Nanobody replacements against a bacterial GIY-YIG nuclease family protein

Target sequence: MYYVYILQSKKNQSLYIGYTTDIEKRLTEHNSGKSQATRPFRPYELIYYEAFVNMKDAKSREEYLKSGWGRRTINKMLKNYFL

Starting nanobody, numbered sequentially along the chain: QVQLQESGGGLVQPGGSLRLSCAASGSSFSDYLLGWYRQPPGKQREWVATITAYGKTRYADSVKGRFAISRDNAKNTVYLQMNDLKPEDTAVYYCNANYFGDSSWGQGTQVTVSS

Here is the predicted structure of the unmutated complex.
């Protein structure tokens, strides 16, 4: 399975969107400081993920979620979490 | 993309108050995570407060209970109300609009807390 996931910083509430084949391992890498992009505002919490059987579909979804339209989508689909 | 401009900084005595404003231009202001950061003299920029698109707030421990972040989406403006100011709050204050990897920063406004 190919996963597209969303993390939120427990410090400053910032979001991180990524792609992986192993969510548990990748979340551990983020919170241990292995990614420069997430290092300053650790710890991060997994708040959403989607699973795909096809890698290209997962990568296309990741690209969309990182866009301005993706921002609107995330705010709407996780509205109750962000309230 | 959004462009940000801070205002409301100045010189204030310990125990005083200031209200910072940050005006945004561009689209999609209401969808952003908005925040205030500060850079004290000789130190790295540090997080102060954030507010989500739906109004959920978080604060750094050093300002909790003294500072309040708010947003007015109709005016495309984010505010920082700063009460009970201390010399340690002296810094350049920056407004931030953030979505995944993509951050917009203002030019900053100086706040000086001194007797």
């Amino acid at each position: 399975m190919y996963y597209v996931y969303i993390l939120q910083s427990k410090k400053n509430q910032s979001l991180y969107i990524g792609y992986t084949t192993d969510i548990e391992k990748r979340l551990t890498e983020h919170n241990s400081g292995k990614s420069q992009a997430t290092r300053p505002f650790r710890p991060y919490e997994l708040i959403y993920y989607e699973a795909f059987v096809n890698m290209k579909d997962a990568k296309s979804r990741e690209e969309y979620l990182k866009s301005g339209w993706g921002r609107r989508t995330i705010n709407k689909m996780l509205k109750n979490y962000f309230l | 993309q959004v462009q940000l401009q801070e205002s409301g900084g100045g010189l204030v005595q310990p125990g005083g108050s200031l209200r910072l404003s940050c005006a945004a231009s561009g689209s999609s202001f209401s969808d952003y995570l908005l925040g205030w950061y500060r850079q004290p003299p000789g130190k790295q920029r540090e997080w102060v407060a954030t507010i989500t698109a739906y109004g959920k707030t978080r604060y750094a421990d050093s300002v909790k209970g003294r500072f309040a972040i708010s947003r007015d989406n109709a005016k495309n403006t984010v505010y920082l109300q700063m009460n009970d100011l201390k010399p340690e709050d002296t810094a350049v204050y920056y407004c931030n609009a953030n979505y995944f990897g993509d951050s917009s920063w203002g030019q900053g406004t100086q706040v000086t807390v001194s007797s």

All structures and binding changes here are computed predictions, unconfirmed by measurement.

1. Could I51Y with T52L, both in the binder's CDR2, weaken the interaction with the target? Result: Yes, binding is predicted to be much weaker. Originally, binder Thr52 rests against target Gln13, which Ile51 only grazes. The mutant cannot be placed reliably on the target, so no contacts show which larger side chain causes trouble. The starting sequence remains the working design.

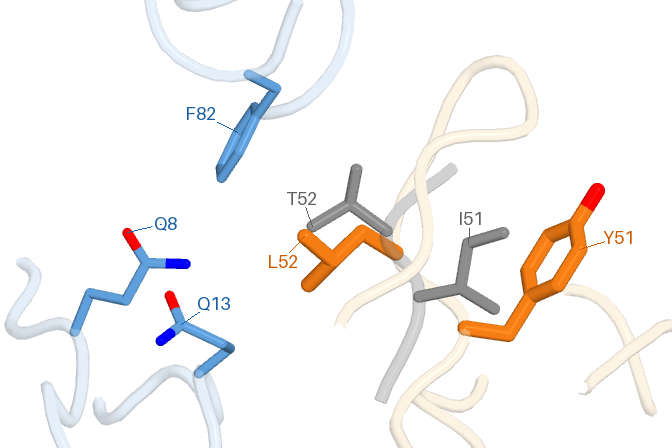
T52L and I51Y near target Gln8, Gln13 and Phe82, with old side chains gray, new ones orange and target residues blue. Only one of the repeated predictions is pictured each time, with dashes for its possible hydrogen bonds; only those that persist from model to model count as bonds in the text.

2. Is D31T in CDR1 with F100A in CDR3 a gain, a loss or neutral for binding? Result: A predicted gain. Binder Thr31 gives up aspartate's salt bridge to target Arg72 but hydrogen-bonds to Arg71. Binder Ala100 keeps only Ile17 of the target residues that phenylalanine touched, losing Tyr16 and Lys66. The ring may have been an awkward fit, though this pair cannot isolate that. Both replacements enter the working design.

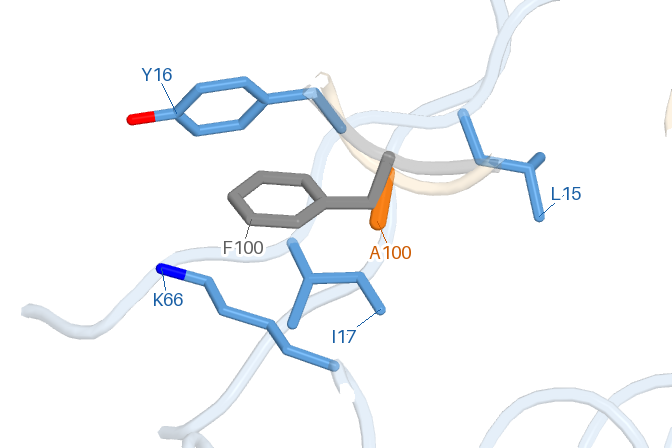
F100A beside target Leu15, Tyr16, Ile17 and Lys66.

3. How does predicted affinity change with T52N? Result: It rises. Binder Thr52 lay against target Gln13, whereas Asn52 hydrogen-bonds to the backbone of target Phe82. The amide probably reaches a polar partner that the shorter threonine misses and leucine could not satisfy. T52N is carried forward.

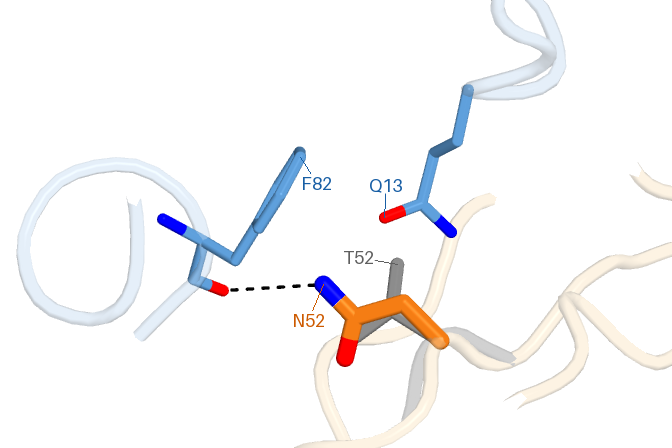
T52N with target Gln13 and Phe82.

4. Could I51V with Y99L weaken the interaction? Result: Yes, it is predicted to weaken it greatly. Binder Tyr99, in CDR3, lies against target Ile17, Lys66 and Arg71 and hydrogen-bonds to the Leu65 backbone. Leu99 shifts toward target Ser67 and Gly68, keeping only Arg71, and binder Thr31 loses its hold on that arginine. Binder position 51 stays marginal, so the missing ring is the likelier cause. Neither replacement is kept.

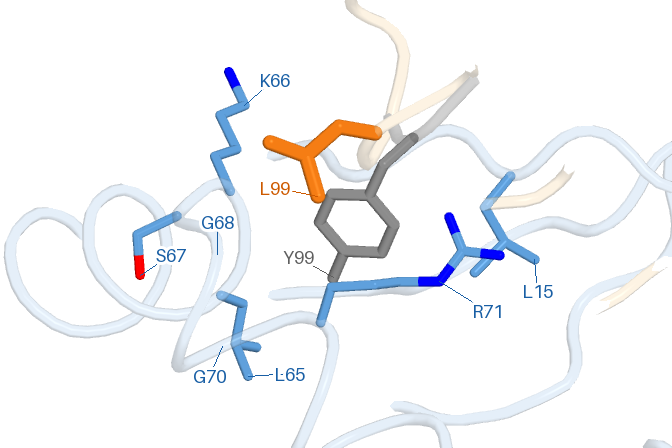
Y99L among target Leu65, Lys66, Ser67, Gly68 and Arg71.

5. Does Y99H count as a gain, a loss or neutral? Result: Neutral, by prediction. Binder His99 no longer reaches target Ile17, but preserves the hydrogen bond to the Leu65 backbone and the packing on Lys66 and Arg71. A smaller flat ring seems sufficient to lie along these long side chains. The working design keeps tyrosine.

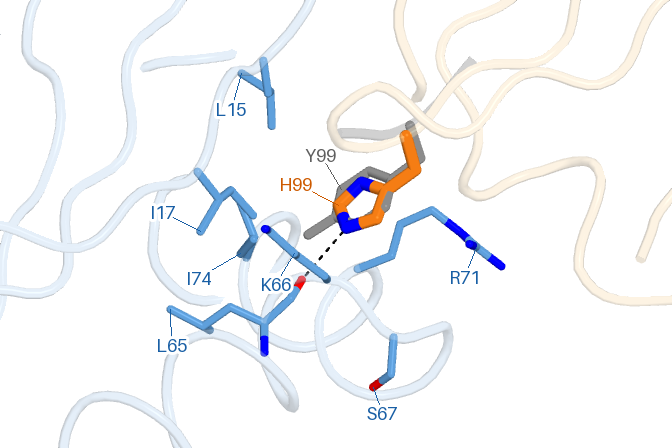
Y99H near target Ile17, Leu65, Lys66 and Arg71.

6. What happens to predicted affinity with the reversal T31D? Result: It holds steady. Binder Asp31 regains the salt bridge to target Arg72, while threonine's hydrogen bond to Arg71 disappears, as does one from binder Ser28 to Arg72. Either residue bonds to target Asn75 through its backbone. This even trade suggests that F100A supplied the earlier gain. Thr31 stays.

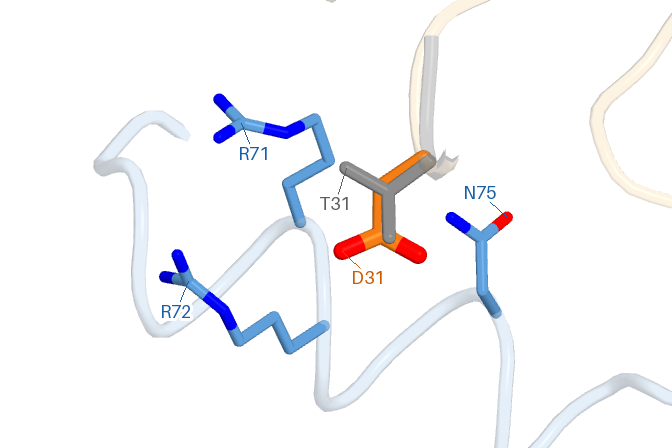
T31D facing target Arg71, Arg72 and Asn75.

7. Could T50V with T57Y, both in CDR2, weaken the interaction? Result: Yes, binding is expected to weaken. Binder Thr50 hydrogen-bonds to the backbone of target Asn12 and to Gln13. Valine has nearly the same shape but no hydroxyl, and merely rests against Asn12. Binder position 57 hardly meets the target in either form, which points toward the lost polar bonds. The mutant is set aside.

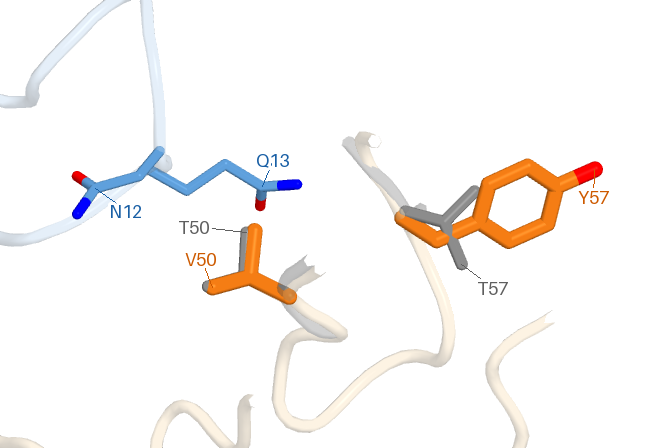
T50V and T57Y near target Asn12 and Gln13.

8. Is T50S with R58P a gain, a loss or neutral? Result: A large predicted loss. Binder Ser50 forms none of threonine's hydrogen bonds here. Pro58 lies against target Asn12 and Gln13, where arginine touched Gln13, and binder Tyr37 and Lys56 lose their bonds to Asn12 and Gln13, respectively. Proline may distort this stretch of the binder, though serine could share the blame. Neither is adopted.

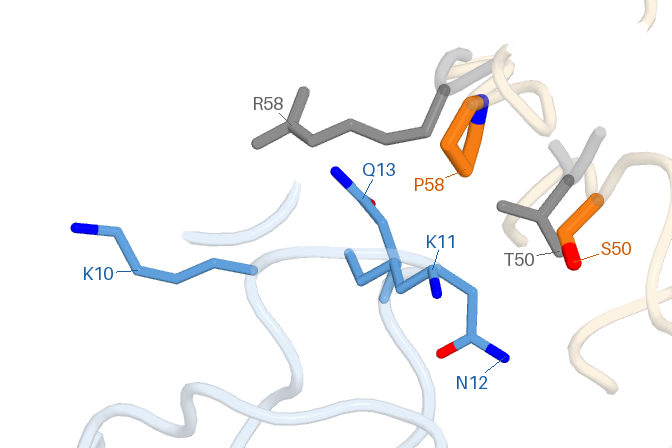
R58P and T50S along target Lys10, Lys11, Asn12 and Gln13.

9. How does predicted affinity respond to A53P in CDR2 with G101Q in CDR3? Result: It rises. Binder Gly101 only brushed target Leu15, whereas Gln101 packs against Tyr16 and hydrogen-bonds to the Ile17 backbone. Its long polar side chain appears well suited to this target strand. Binder Pro53, like alanine, scarcely reaches target Asn75, but might help by stiffening its loop. Their shares are unresolved, and both join the working design.

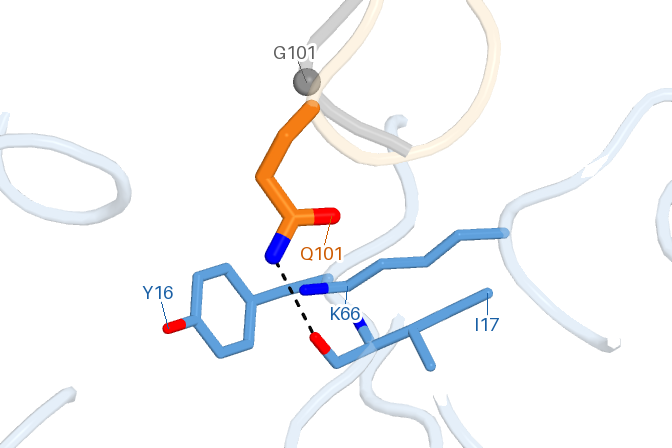
G101Q beside target Tyr16, Ile17 and Lys66.

10. Could Y32S in CDR1 with T57L weaken the interaction? Result: Yes, it is predicted to. Binder Tyr32 both hydrogen-bonds to target Arg71 and lies against it, while serine retains only the bond. Binder Leu57 remains at the fringe of target Gln13. A ring alongside the arginine therefore seems to offer something a hydroxyl alone cannot. The working design is unchanged.

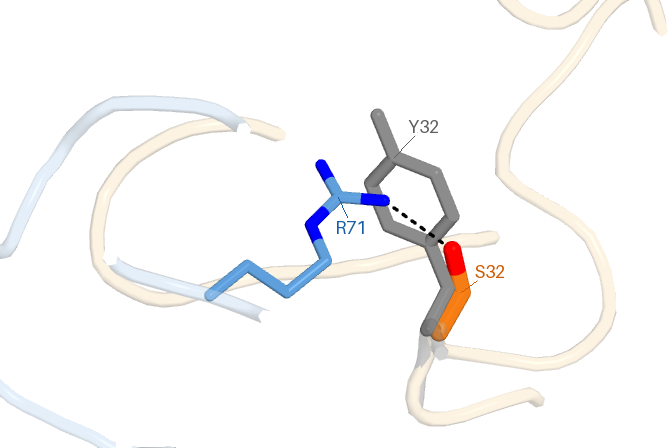
Y32S next to target Arg71.

11. Would I51L with Y54T be a gain, a loss or neutral? Result: A predicted loss. Binder Tyr54, in CDR2, spans target Asn75, Lys79, Phe82 and Leu83 and hydrogen-bonds to the Asn75 backbone. Thr54 bonds to the Phe82 backbone instead and touches only Phe82 and Leu83. With binder position 51 still peripheral, reduced coverage of the target's C-terminal region is the probable cost. Neither replacement is retained.

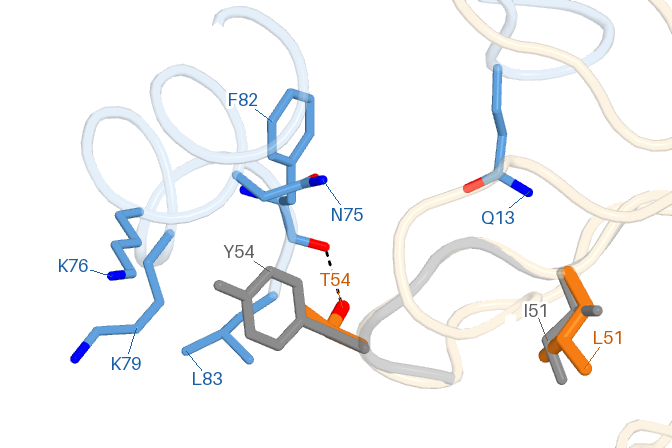
Y54T and I51L with target Gln13, Asn75, Lys79, Phe82 and Leu83.

12. What does Y99F do to predicted affinity? Result: It stays about level. Binder Phe99 cannot hydrogen-bond to the target Leu65 backbone, but keeps the packing on Ile17, Lys66 and Arg71 and adds Ile74. Together with the histidine mutant, this suggests that the aromatic ring matters more than the hydroxyl. Tyr99 remains.

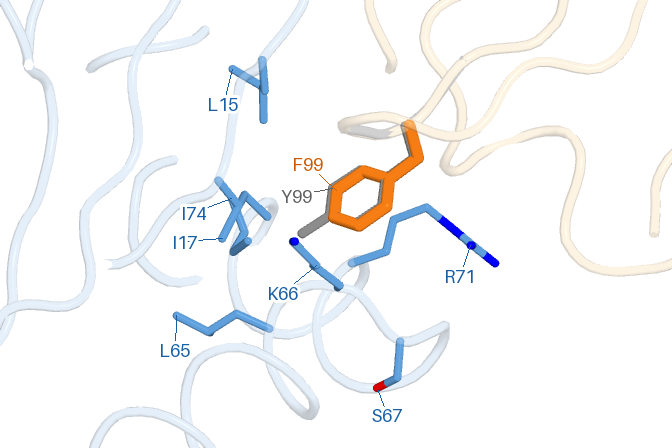
Y99F among target Ile17, Leu65, Lys66, Arg71 and Ile74.

13. Could Y54V with A100F weaken the interaction? Result: Yes, binding is predicted to weaken. Binder Val54 keeps target Phe82 and Leu83 but loses Asn75 and Lys79. The restored binder Phe100 spreads beyond target Ile17 to Ile6, Leu15, Tyr16 and Lys66, while neighboring binder Tyr99 loses Ile17. The extra packing may crowd CDR3, or simply fail to offset the loss of Tyr54. The mutant is dropped.

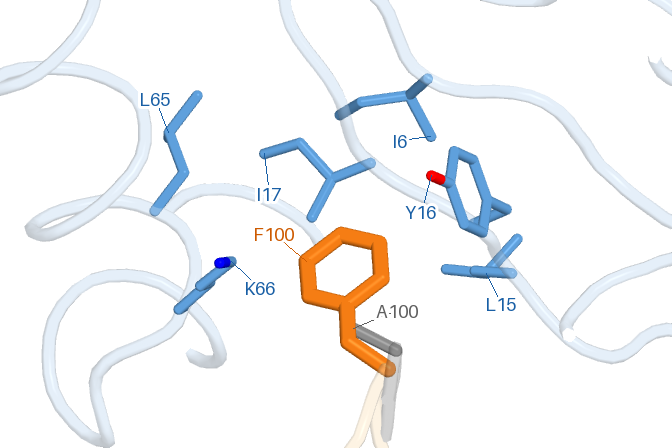
A100F against target Ile6, Leu15, Tyr16, Ile17 and Lys66.

14. Is T50S with Y99I a gain, a loss or neutral? Result: A large loss is predicted. This time binder Ser50 keeps hydrogen bonds to target Asn12 and Gln13. Binder Ile99, however, only skims target Ser67, Gly68 and Arg71, and binder Thr31 and Tyr32 lose their bonds to Arg71. As with leucine, a branched side chain seems a poor substitute for the ring, unsettling CDR1 too. Neither replacement is kept.

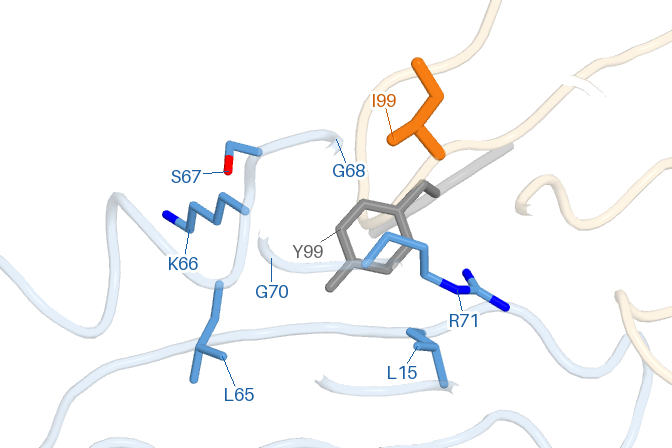
Y99I near target Lys66, Ser67, Gly68 and Arg71.

15. How does predicted affinity change with T50L and Y99D? Result: It falls sharply. No dependable bound arrangement emerges, so the new contacts are unknown. Leucine removes the binder hydroxyl serving target Asn12 and Gln13, and aspartate removes the ring lying on target Lys66 and Arg71. Either could be responsible, despite aspartate's complementary charge. The working design stands.

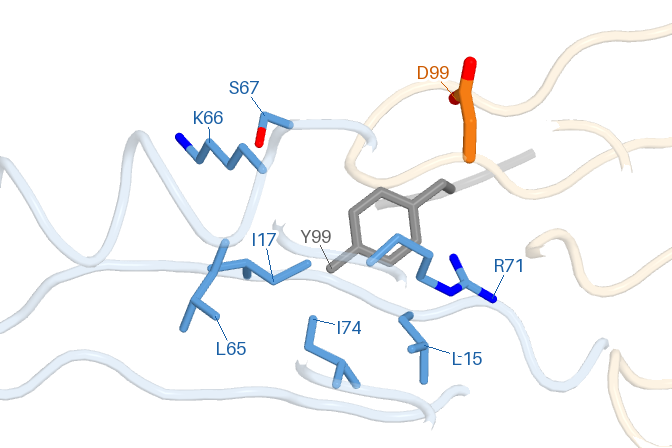
Y99D with target Ile17, Leu65, Lys66 and Arg71.

16. Could I51Y alone weaken the interaction? Result: Unlikely; predicted binding stays similar. Binder Tyr51, like isoleucine, makes only glancing contact with target Gln13, and binder Pro53 settles against target Asn75. This tolerance makes T52L the main suspect in the first mutant, although the surrounding sequence now differs. Ile51 is retained.

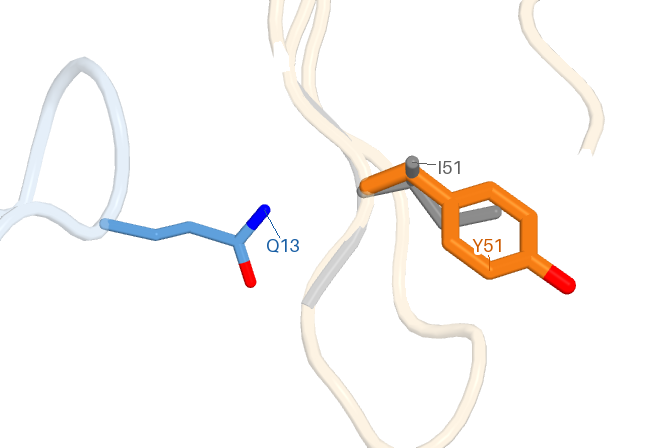
I51Y near target Gln13.

17. Does S28Q in CDR1 with R58Q amount to a gain, a loss or no change? Result: Little change is predicted. Binder Gln28 hydrogen-bonds to target Arg72, where serine has no consistent contact in the working design. Binder Gln58 still lies against target Gln13 but lacks arginine's bond to the Lys10 backbone. The effects may cancel, or both may be minor. Neither is carried forward.

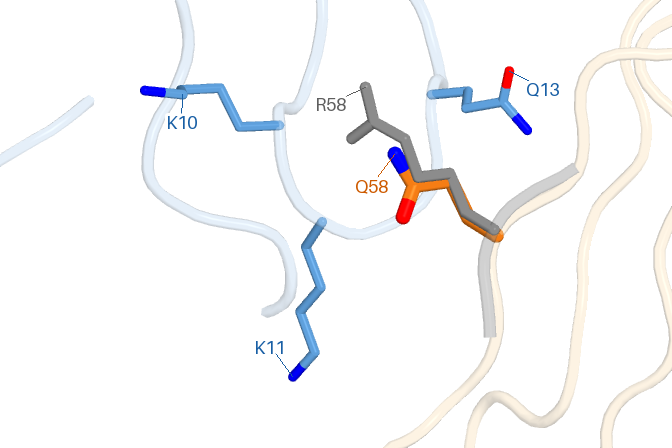
R58Q beside target Lys10, Lys11 and Gln13.

18. What happens to predicted affinity with Y32E and N52H? Result: It falls. Binder Glu32 still packs on target Arg71 and exchanges tyrosine's hydrogen bond for a salt bridge. Binder His52 touches target Phe82 but loses asparagine's bond to its backbone. The new charge pair evidently does not rescue the mutant, though the cost could lie at either position. Tyr32 and Asn52 stay.

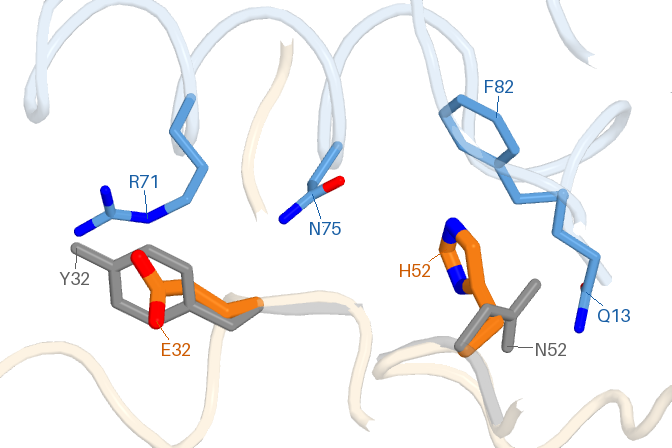
N52H and Y32E with target Gln13, Arg71, Asn75 and Phe82.

19. Could R58H with Q101M weaken the interaction? Result: Yes, the modelled interaction weakens. Binder Met101 touches target Tyr16 and Ala37 but loses glutamine's hydrogen bond to the Ile17 backbone. Binder His58 loses the bond to the target Lys10 backbone, and binder Thr50 and Lys56 each lose a bond to target Gln13. Polar contacts suffer in both regions, so neither replacement can be singled out. Both are left behind.

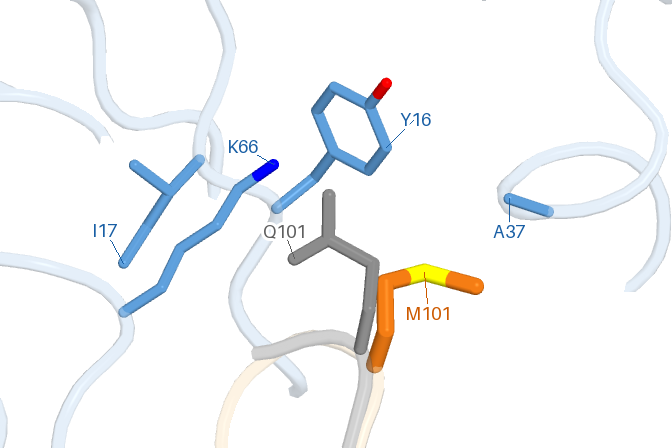
Q101M near target Tyr16, Ile17, Ala37 and Lys66.

The best design overall is the ninth mutant, which carries D31T, T52N, A53P, F100A and G101Q and is predicted to bind far better than the start, with a confidently modelled interface.

Final sequence: QVQLQESGGGLVQPGGSLRLSCAASGSSFSTYLLGWYRQPPGKQREWVATINPYGKTRYADSVKGRFAISRDNAKNTVYLQMNDLKPEDTAVYYCNANYAQDSSWGQGTQVTVSS

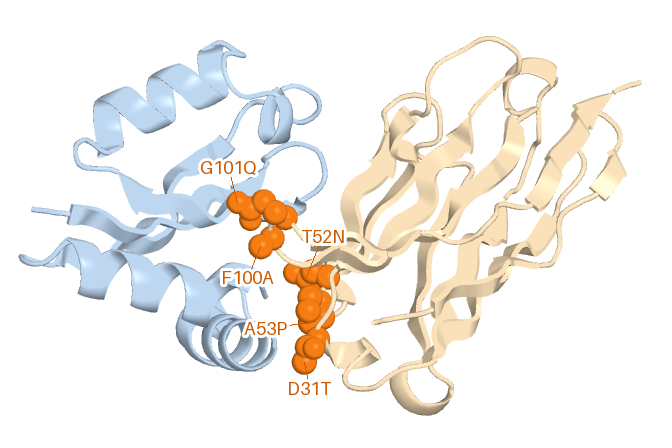
The final complex, with the target pale blue, the binder pale orange and side chains that differ from the start as orange spheres.

What does this target want from a binder? Around target Lys66 and Arg71, the predictions favor an aromatic ring at binder position 99, whether tyrosine, phenylalanine or histidine. They also favor keeping binder Tyr32 against Arg71, while position 31 accepts threonine or aspartate. Along target Tyr16 and Ile17, the preferred binder combination is a small Ala100 and a polar Gln101, the latter introduced together with Pro53.

At target Asn12 and Gln13, the predictions favor the hydroxyl of binder Thr50, supported by Lys56 and Arg58. Binder framework residues Tyr37 and Trp47 cover target Asn12 and Phe41, and binder Leu33 meets target Gln13 and Ser14, but none of these was varied. Near the target's C-terminus, binder Asn52 supplies an amide for the Phe82 backbone and Tyr54 a broad ring reaching Asn75 and Lys79.

The predictions argue against aliphatic or acidic residues at binder position 99, nonpolar ones at 50, leucine at 52, small side chains at 32 or 54 and proline at 58, although all were tried in pairs. Neither extra salt bridges nor extra packing reliably improves predicted binding.